# Reading a nanobody interface on a Streptomyces barstar-domain protein

The target is a barstar (barnase inhibitor) domain-containing protein from Streptomyces; the sequence shown may be one domain of it. Barstar itself is known as the tight-binding inhibitor of the ribonuclease barnase. The binder is a nanobody, a single antibody domain that recognizes its target mainly through three loops, CDR1 to CDR3.

Target sequence: MQLPRYALAAYDPERSPYDDIWALCADAEQLFADQLPDEGATPDELVEPPVRLIGCSARGALRDALDAGGSDLGHGRVLRLGSMGQTLQYAVEGEVVAWIPSARGRGLVDLALDPWTVRPPRAAREVWETWWCGRPEERNGWARHGTAGRAHWLGVARVNGRRRSPDAGPGVSYHLDGRHITDEPAFYCALGEALNGPAGYFGRDLETLSECLRGGFGALAPFTLVWHDAHIARTCLGVTPRTDGRPPSFEELLDFVLRAGVEVVLA

Starting nanobody sequence: QVQLVESGGGLVQAGGSLRLSCAASGIIVRINLMAWYRQDPGKQRALVARIYIDGGTKYDDSVKGRFTISRDNAKNTVHLQMNSLKPEDTAVYYCNAFDVRRWALYWGQGTQVTVSS

Backbone model:
Amino acid sequence: MQLPRYALAAYDPERSPYDDIWALCADAEQLFADQLPDEGATPDELVEPPVRLIGCSARGALRDALDAGGSDLGHGRVLRLGSMGQTLQYAVEGEVVAWIPSARGRGLVDLALDPWTVRPPRAAREVWETWWCGRPEERNGWARHGTAGRAHWLGVARVNGRRRSPDAGPGVSYHLDGRHITDEPAFYCALGEALNGPAGYFGRDLETLSECLRGGFGALAPFTLVWHDAHIARTCLGVTPRTDGRPPSFEELLDFVLRAGVEVVLA
Amino acid sequence: QVQLVESGGGLVQAGGSLRLSCAASGIIVRINLMAWYRQDPGKQRALVARIYIDGGTKYDDSVKGRFTISRDNAKNTVHLQMNSLKPEDTAVYYCNAFDVRRWALYWGQGTQVTVSS
Repeated sequence: MQLPRYALAAYDPERSPYDDIWALCADAEQLFADQLPDEGATPDELVEPPVRLIGCSARGALRDALDAGGSDLGHGRVLRLGSMGQTLQYAVEGEVVAWIPSARGRGLVDLALDPWTVRPPRAAREVWETWWCGRPEERNGWARHGTAGRAHWLGVARVNGRRRSPDAGPGVSYHLDGRHITDEPAFYCALGEALNGPAGYFGRDLETLSECLRGGFGALAPFTLVWHDAHIARTCLGVTPRTDGRPPSFEELLDFVLRAGVEVVLA
Repeated sequence: QVQLVESGGGLVQAGGSLRLSCAASGIIVRINLMAWYRQDPGKQRALVARIYIDGGTKYDDSVKGRFTISRDNAKNTVHLQMNSLKPEDTAVYYCNAFDVRRWALYWGQGTQVTVSS
């Protein structure tokens, strides 16, 4: 029996997507954005077929709509699952525009979903497979991924990552392993592990870091970061521009962290 | 294998009408949906209207009441009746069709609609 890798949840911006699951699906095709036709193709007239959710066991309102034979199959959110059925990360949102009987078994359907959100990169799939059997037990598992993969690691870790409960009290010194901090996502991956242990989470950008510093994410400020090999971040973060502006430099991250009441010792 | 051919575009004055047509040719299969998209320079294609094989329709809010999508399932043809045209309706309009059994999405070459003030 194949465990479902994806779920389709009802789209409701005011409710948790985990509360109204419409289908459990064995697999998905046409999901990822970083499969361009080829390097020589012109960018105009690009074809993006619907996402194919494969071997879906439909239920709830979706099952009712399929049984009625209607054209309004609804709007949904595609979730990537772990092997225990936990949600790792949401993938896309869109309209369910068609279905067919699935070759995967009697009573199963394949669903066509036309997304209105950006499709995940293939790098996200690599991260999802790493977390398939549960939370990673060792530090720096994120480091092998590129920038996009590390960003997706943080998205998975926000919900599924290690977090102390209750928070460790103020006044603790934490050791930040700087050996792999070559981009902004790497800083947050390493920070989460410094504070909360392997596959730990403590923010993914300045806004969410500020949220974490207010408590409930494993550590209470004020605390001290001992930043080992900080020269790597100084060199890399200051010279790695982003497409829609500049990422924070090493100095900007350091200034933000210091202003938030976190003491930093460069080692 | 399936080709979509649009027709009916052109230049029209504000307040006028155009009827776009799109015919599917090639090996004919059951096409689950057909649609019209528009594309402005430098932007992604945006849905204007969609019609399913059972006659269900969906419209972008900006065209509701002015545009009507219809299809002839026997001829695999979709039409867009565009009434009360405005200068902001000026765009390239693309016909689109999805064949769920082949999991294939087809696009036409586009037809220019220009609405002068």

Residues are numbered sequentially along each chain, not by an antibody scheme. No assay stands behind this walk-through: the structures, and every effect on binding, are computed by a model.

The site on the target is a largely nonpolar patch edged with acid. Strand residues V97, A98, W99, I100, L111 and A112 supply much of the greasy surface, and P49 and P50 extend it in a loop. Acidic E95 and D114 lie in the strands, while S71 and D72 sit in another loop.

In the starting model, the binder's R50 and K58, both in CDR2, form salt bridges: R50 with target E95 and D114, K58 with E95. Y52 hydrogen-bonds to E95 and packs against V97, and D54 rests on S71. From CDR3, F98 covers P50 and A112, V100 meets A98, W99 and I100, and W103 reaches R52, I100, L111 and A112 while hydrogen-bonding to the backbone of P50. L105 lies on P49. In CDR1, N32 touches A98 and L33 touches V97. This is the first working design.

## Step 1: D54→L

This mutation in CDR2 replaces a small acidic side chain with a greasy one. It is predicted to be very harmful, and the working design stays as it was. D54 had rested on the target's S71; with L54, the model no longer settles on a trustworthy placement, so no new contacts can be read. A likely reason is that leucine brings neither charge nor polarity to a spot beside a polar serine.

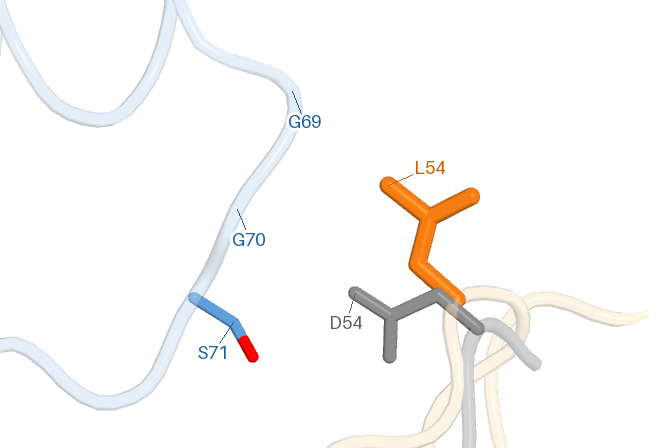
Close-up of D54→L, with the old side chain in gray, the new one in orange and target residues G69, G70 and S71 in blue. Only one of the repeated predictions is pictured each time, with dashes for its possible hydrogen bonds; a bond that most other predictions lack is treated as absent in the text.

## Step 2: F98→K

Here a CDR3 aromatic gives way to a long, positively charged side chain. Predicted affinity is far lower, so F98 stays. It had packed against target P50 and A112, and the lysine variant yields no reliable binding arrangement. Lysine's charge is probably a poor match for that nonpolar surface.

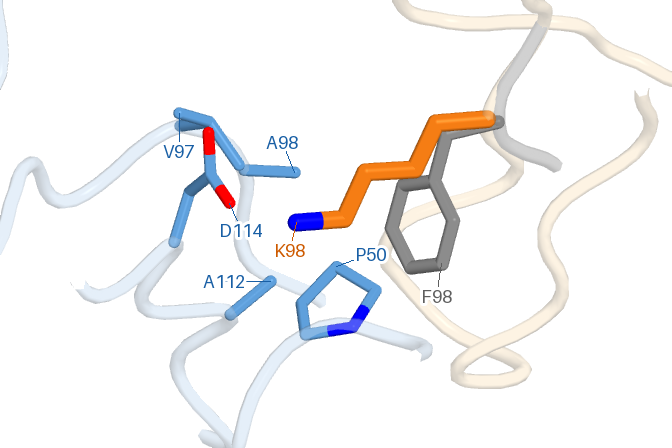
Close-up of F98→K, the variant laid onto the earlier design's pose, with target residues P50, V97, A98, A112 and D114.

## Step 3: K58→R, F98→Y and W103→Q

Three mutations arrive together, one in CDR2 and two in CDR3. The set is predicted to be very harmful, and none of it is carried forward. Before the change, K58 paired with target E95, F98 covered P50 and A112, and W103 spread over R52, I100, L111 and A112. The model cannot place the triple variant with confidence. Losing tryptophan's broad aromatic surface may contribute, but this step cannot divide the blame.

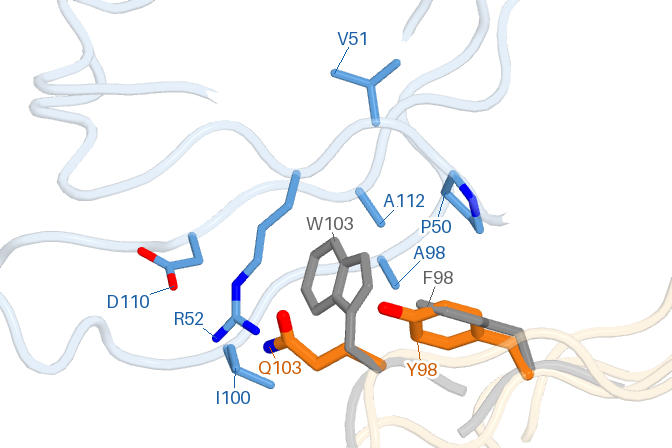
Close-up of W103→Q and F98→Y, the variant laid onto the earlier design's pose, with target residues P50, V51, R52, A98, I100, D110 and A112.

## Step 4: D54→N

Asparagine is close to aspartate in size and still polar, but it carries no charge. The mutation is predicted to be harmful, though less severely than D54→L, and the working design keeps D54. The aspartate's contact with target S71 disappears, and N54 makes no lasting contact in its place. Similar size and polarity are evidently not enough in this model; the missing charge may matter.

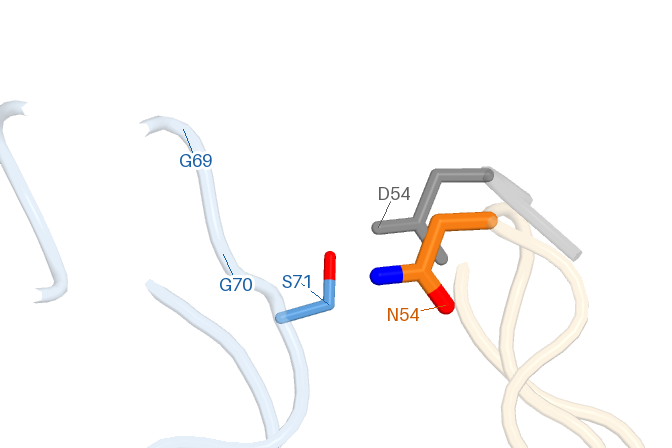
Close-up of D54→N, with target residues G69, G70 and S71.

## Step 5: Y52→W

This CDR2 mutation exchanges one large aromatic for a larger one. It is predicted to be helpful, and W52 enters the working design. Y52 had hydrogen-bonded to target E95 and packed on V97. W52 instead packs on S71 and D72, and its side chain hydrogen-bonds to the backbone of S71 and V97. The larger ring system plausibly helps it reach across to the S71–D72 loop.

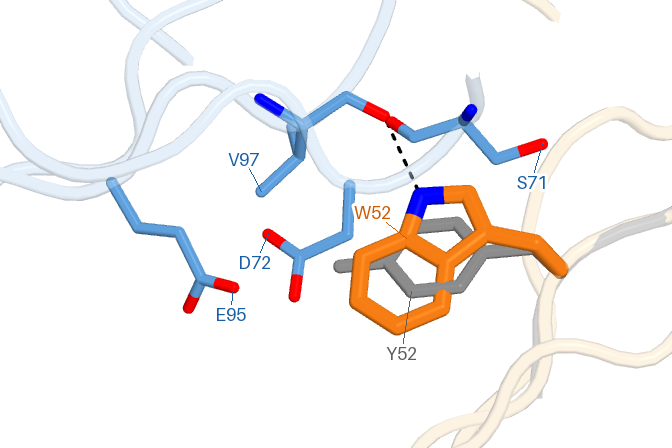
Close-up of Y52→W, with target residues S71, D72, E95 and V97.

## Step 6: R50→I, R101→L and Y106→R

One CDR2 mutation is joined by two in CDR3. Together they are predicted to be very harmful, and all three are dropped. R50 had held target E95 and D114 through salt bridges, R101 had no stable target contact, and Y106 only grazed L46. No dependable pose emerges for the variant. Isoleucine cannot form R50's salt bridges, which is a plausible part of the loss, but the three effects remain entangled.

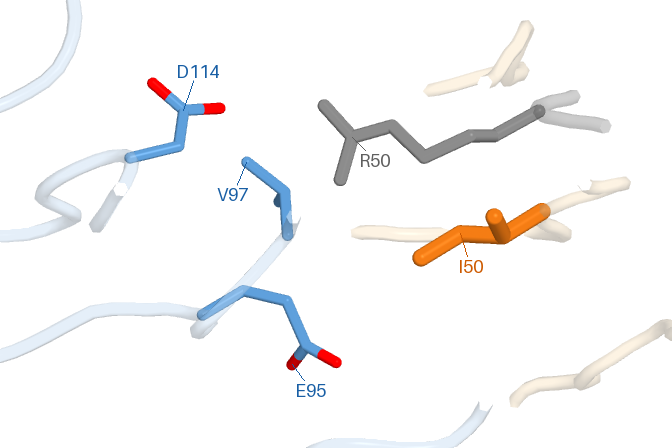
Close-up of R50→I, with target residues E95, V97 and D114.

## Step 7: W52→Y, R101→K and L105→F

Position 52 returns to tyrosine while two CDR3 residues change. Predicted affinity is higher, and the working design now carries Y52, K101 and F105.

The binder shifts on the target. L105 had only brushed L46, V47, E48 and P49, whereas F105 packs on P50, V97 and D114. Y52 packs on S71 and hydrogen-bonds to the backbone of V97. Position 101 lacks a stable contact both before and after. Elsewhere, R50 gives up its salt bridge with D114 but packs on V97, and W103 gains packing on P50 and a hydrogen bond from its own backbone to target Q30. L33 loses V97 and V100 loses A98. Phenylalanine's larger nonpolar surface may help, although this step alone cannot assign the credit.

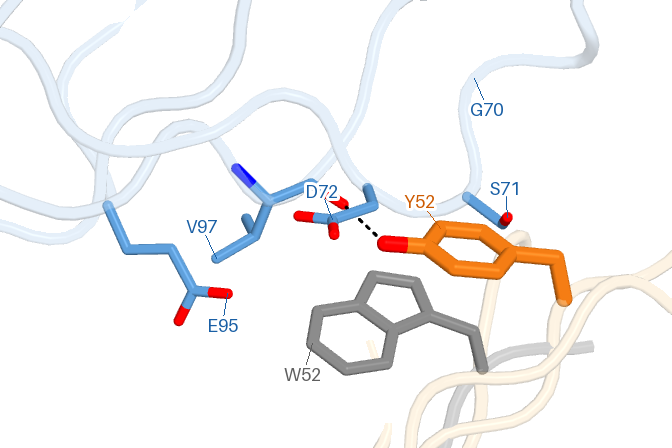
Close-up of W52→Y, with target residues G70, S71, D72, E95 and V97.

## Step 8: F105→M

Methionine is nonpolar and flexible, but not aromatic. The mutation is predicted to be very harmful, so F105 remains. M105 keeps the packing on target P50 but loses V97 and D114. The pose shifts: R50 recovers its salt bridge with D114 and L33 its contact with V97, while K58 loses a salt bridge with D72 and Y52 its hydrogen bond to the V97 backbone. The recovered contacts do not offset the predicted loss, perhaps because methionine lacks the aromatic ring.

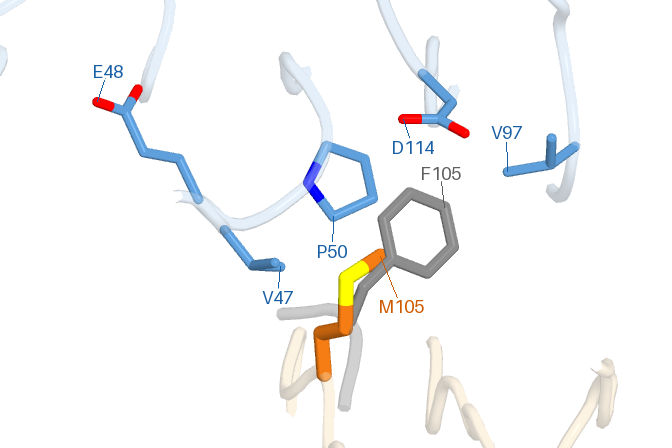
Close-up of F105→M, with target residues V47, E48, P50, V97 and D114.

## Step 9: F105→I

The same CDR3 position now receives a branched, nonpolar side chain. Predicted affinity is far lower than for the working design, which is retained. I105 packs on target P49 and P50, but no longer on V97 or D114. As the binder moves, N32 gains A98, L33 gains V97 and R50 regains its salt bridge with D114; Y52's bond to the V97 backbone and W103's backbone bond to Q30 are lost. Isoleucine's smaller surface probably covers this region less well.

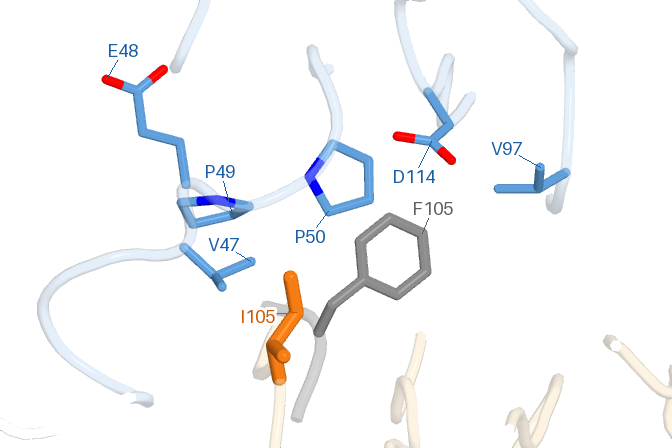
Close-up of F105→I, with target residues V47, E48, P49, P50, V97 and D114.

## Step 10: F98→V

Valine keeps position 98 nonpolar but makes it much smaller. This is predicted to be very harmful, and F98 stays. The phenylalanine had packed against target P50, A98 and A112; the valine variant has no placement that can be trusted. Greasiness alone seems insufficient here, and the lost aromatic bulk is a likely reason.

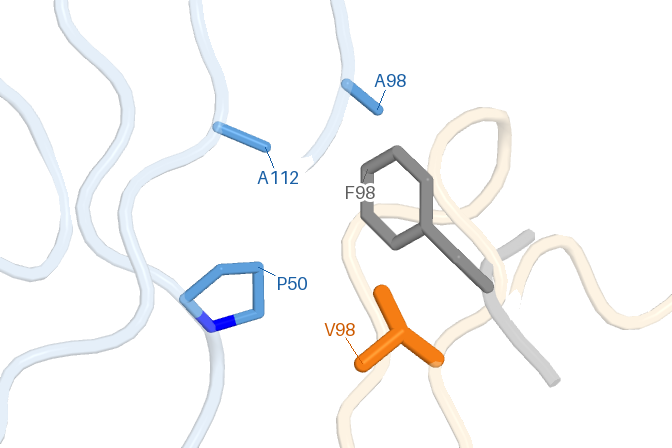
Close-up of F98→V, with target residues P50, A98 and A112.

## Step 11: G56→S

This CDR2 mutation adds a small polar side chain where there was none. Predicted affinity falls a long way, and G56 is kept. Both residues make only glancing contact with target S71, and W103 even gains a side-chain hydrogen bond to the backbone of P50. The contacts do not explain the size of the drop.

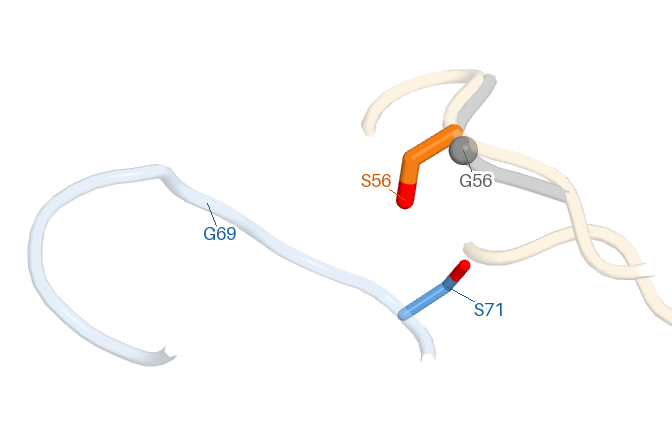
Close-up of G56→S, with target residues G69 and S71.

## Step 12: D54→N

The mutation from step 4 returns, now alongside Y52, K101 and F105. It is predicted to be very harmful, a larger drop than before, and D54 is retained. D54 had only skimmed target G69, yet N54 hydrogen-bonds to the G69 backbone and W103 gains a bond to the P50 backbone. On contacts alone the variant looks no poorer, so the reason stays open.

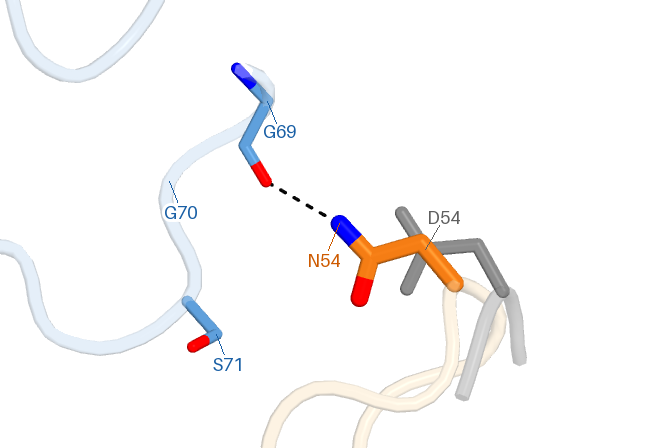
Close-up of D54→N, with target residues G69, G70 and S71.

## Step 13: F105→L

This mutation restores the original leucine at position 105 and leaves the rest of the working design alone. It is predicted to be very harmful, and F105 stays. L105 merely skims target V47, E48 and P49, losing the packing on P50, V97 and D114. N32, L33 and R50 gain contacts with A98, V97 and D114 respectively, but Y52 and W103 lose hydrogen bonds to V97 and Q30. Because only this residue differs, the comparison isolates a predicted benefit of phenylalanine over leucine, plausibly from its larger aromatic surface.

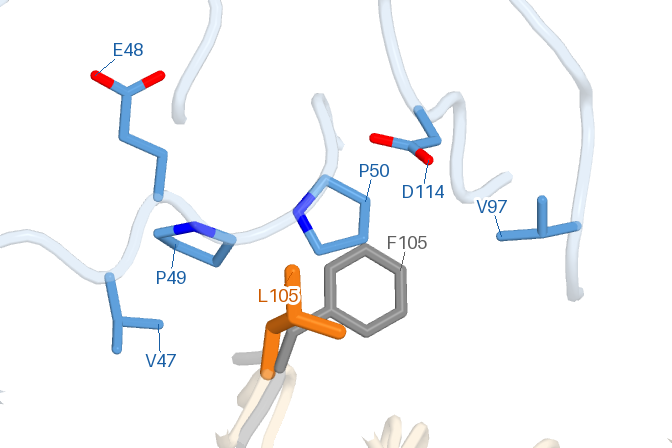
Close-up of F105→L, with target residues V47, E48, P49, P50, V97 and D114.

## Step 14: Y52→F, G56→S and F105→Q

Two CDR2 mutations are combined with one in CDR3. The combination is predicted to be very harmful, and none is adopted. F52 packs on target S71, D72 and V97 but loses tyrosine's hydrogen bond to the V97 backbone. S56 barely meets D72. Q105 trades its predecessor's packing for a hydrogen bond to the V47 backbone, and W103 loses P50 and Q30. Polar glutamine may suit the nonpolar part of this surface poorly, but the individual shares are unresolved; G56→S was already predicted harmful alone.

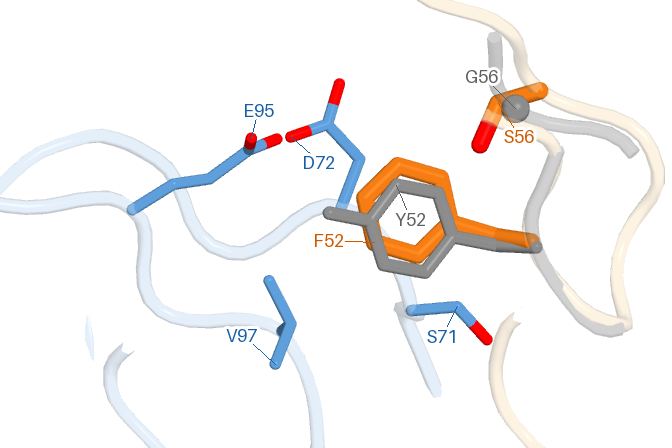
Close-up of Y52→F and G56→S, the old binder laid onto the new pose, with target residues S71, D72, E95 and V97.

## Step 15: Y52→K

A positive charge replaces the CDR2 aromatic. Predicted affinity is far lower, and Y52 remains. K52 forms salt bridges with target D72 and E95 and packs on V97, but K58 loses its own salt bridges with those same two acids. R50 regains D114 while losing its packing on V97. The new lysine probably competes with K58 rather than adding a fresh attraction.

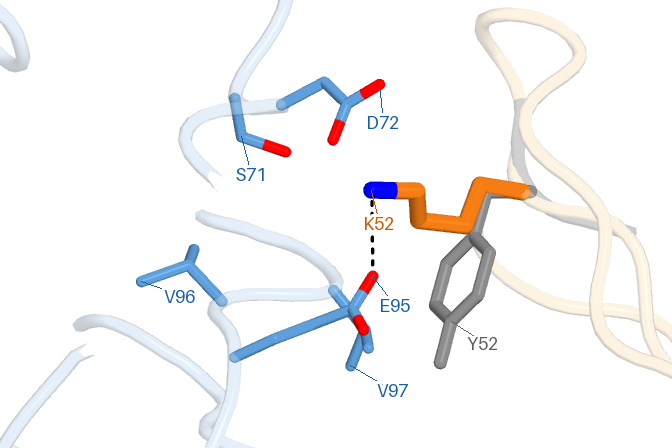
Close-up of Y52→K, the old binder laid onto the new pose, with target residues S71, D72, E95, V96 and V97.

## Step 16: R30→S

In CDR1, a long charged side chain becomes a short polar one. The mutation is predicted to be helpful, and S30 joins the working design. Neither R30 nor S30 holds a stable target contact, so any effect must be indirect. The pose shifts: L33 packs on target V97, Y37 hydrogen-bonds to D114, and Q44 hydrogen-bonds to the T117 backbone. In exchange, R50 loses packing on V97, Y52 its bond to the V97 backbone, and F98 its contact with A112. How residue 30 brings this about is not visible in the contacts.

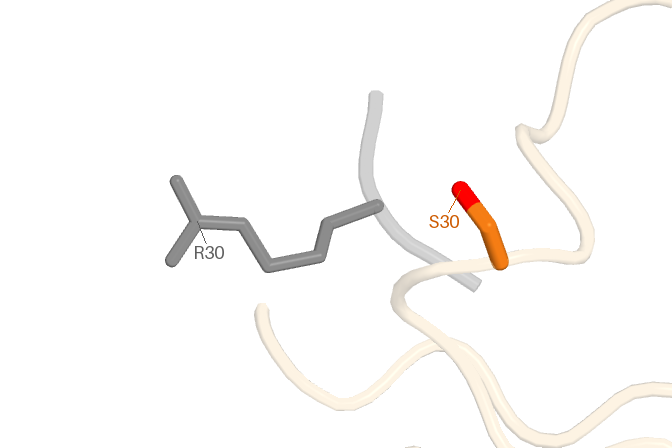
Close-up of R30→S, the old binder laid onto the new pose, with no target residue close enough to be drawn.

## Step 17: R50→K, F105→Y and Y106→V

One CDR2 mutation accompanies two in CDR3. The trio is predicted to be very harmful, and the working design is unchanged. In it, R50 forms salt bridges with target E95 and D114, F105 packs on E48, P49, P50 and D114 and shares a backbone-to-backbone hydrogen bond with E48, and Y106 packs on V47. The variant has no convincing pose. Valine's smaller surface could weaken the contact at V47, but no single mutation can be held responsible.

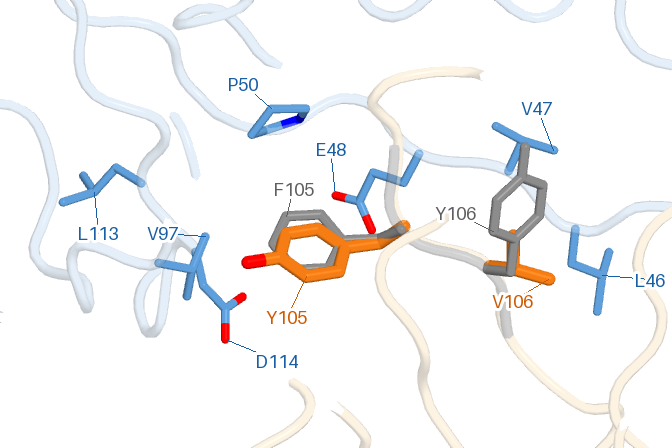
Close-up of F105→Y and Y106→V, the variant laid onto the earlier design's pose, with target residues L46, V47, E48, P50, V97, L113 and D114.

## The final design and what this target wants

The overall best is the working design from step 16. It differs from the start by R30→S, R101→K and L105→F, and its predicted affinity is far higher than the starting design's.

Final nanobody sequence: QVQLVESGGGLVQAGGSLRLSCAASGIIVSINLMAWYRQDPGKQRALVARIYIDGGTKYDDSVKGRFTISRDNAKNTVHLQMNSLKPEDTAVYYCNAFDVKRWAFYWGQGTQVTVSS

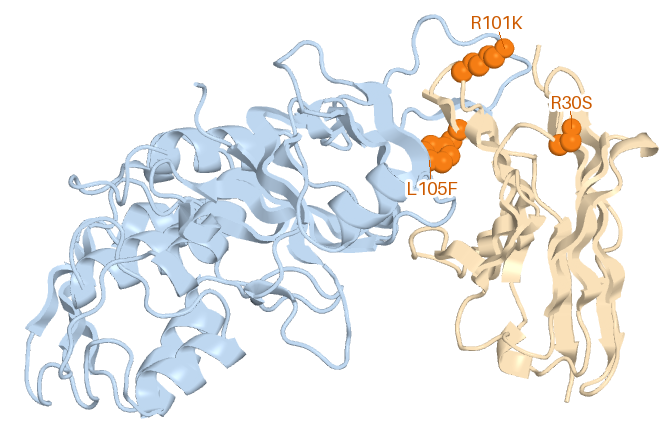
The whole final complex, with the target in pale blue, the binder in pale orange and the side chains that differ from the start as orange spheres.

The predictions favor large aromatics in CDR3 facing the target's nonpolar patch. At 105, phenylalanine outperforms leucine, methionine and isoleucine in single swaps; glutamine and tyrosine appeared only in losing combinations, so their own effects are less certain. At 98, phenylalanine is favored over both charged lysine and smaller valine. W103 covers much of the patch, from P50 to A112, and is best kept, although its replacement was tested only alongside other mutations.

Around the acidic residues, the model favors well-placed positive charge, not simply more of it. R50 pairs with E95 and D114, and K58 with D72 and E95. Their replacements came only in groups, so the case for these exact residues rests largely on the contacts. Adding lysine at 52 is predicted to be harmful. That position favors an aromatic: tryptophan helped in the early background, while tyrosine belongs to the final design.

Keep D54 and G56. Asparagine at 54 is predicted to be harmful in two backgrounds and leucine in one; serine at 56 also fares badly, for reasons the contacts leave unclear. Finally, look beyond direct contacts: S30 touches nothing on the target, yet it is predicted to be helpful. The main things to avoid are shrinking the aromatics at 98 and 105, putting charge at 98, and judging a mutation by its new hydrogen bonds alone.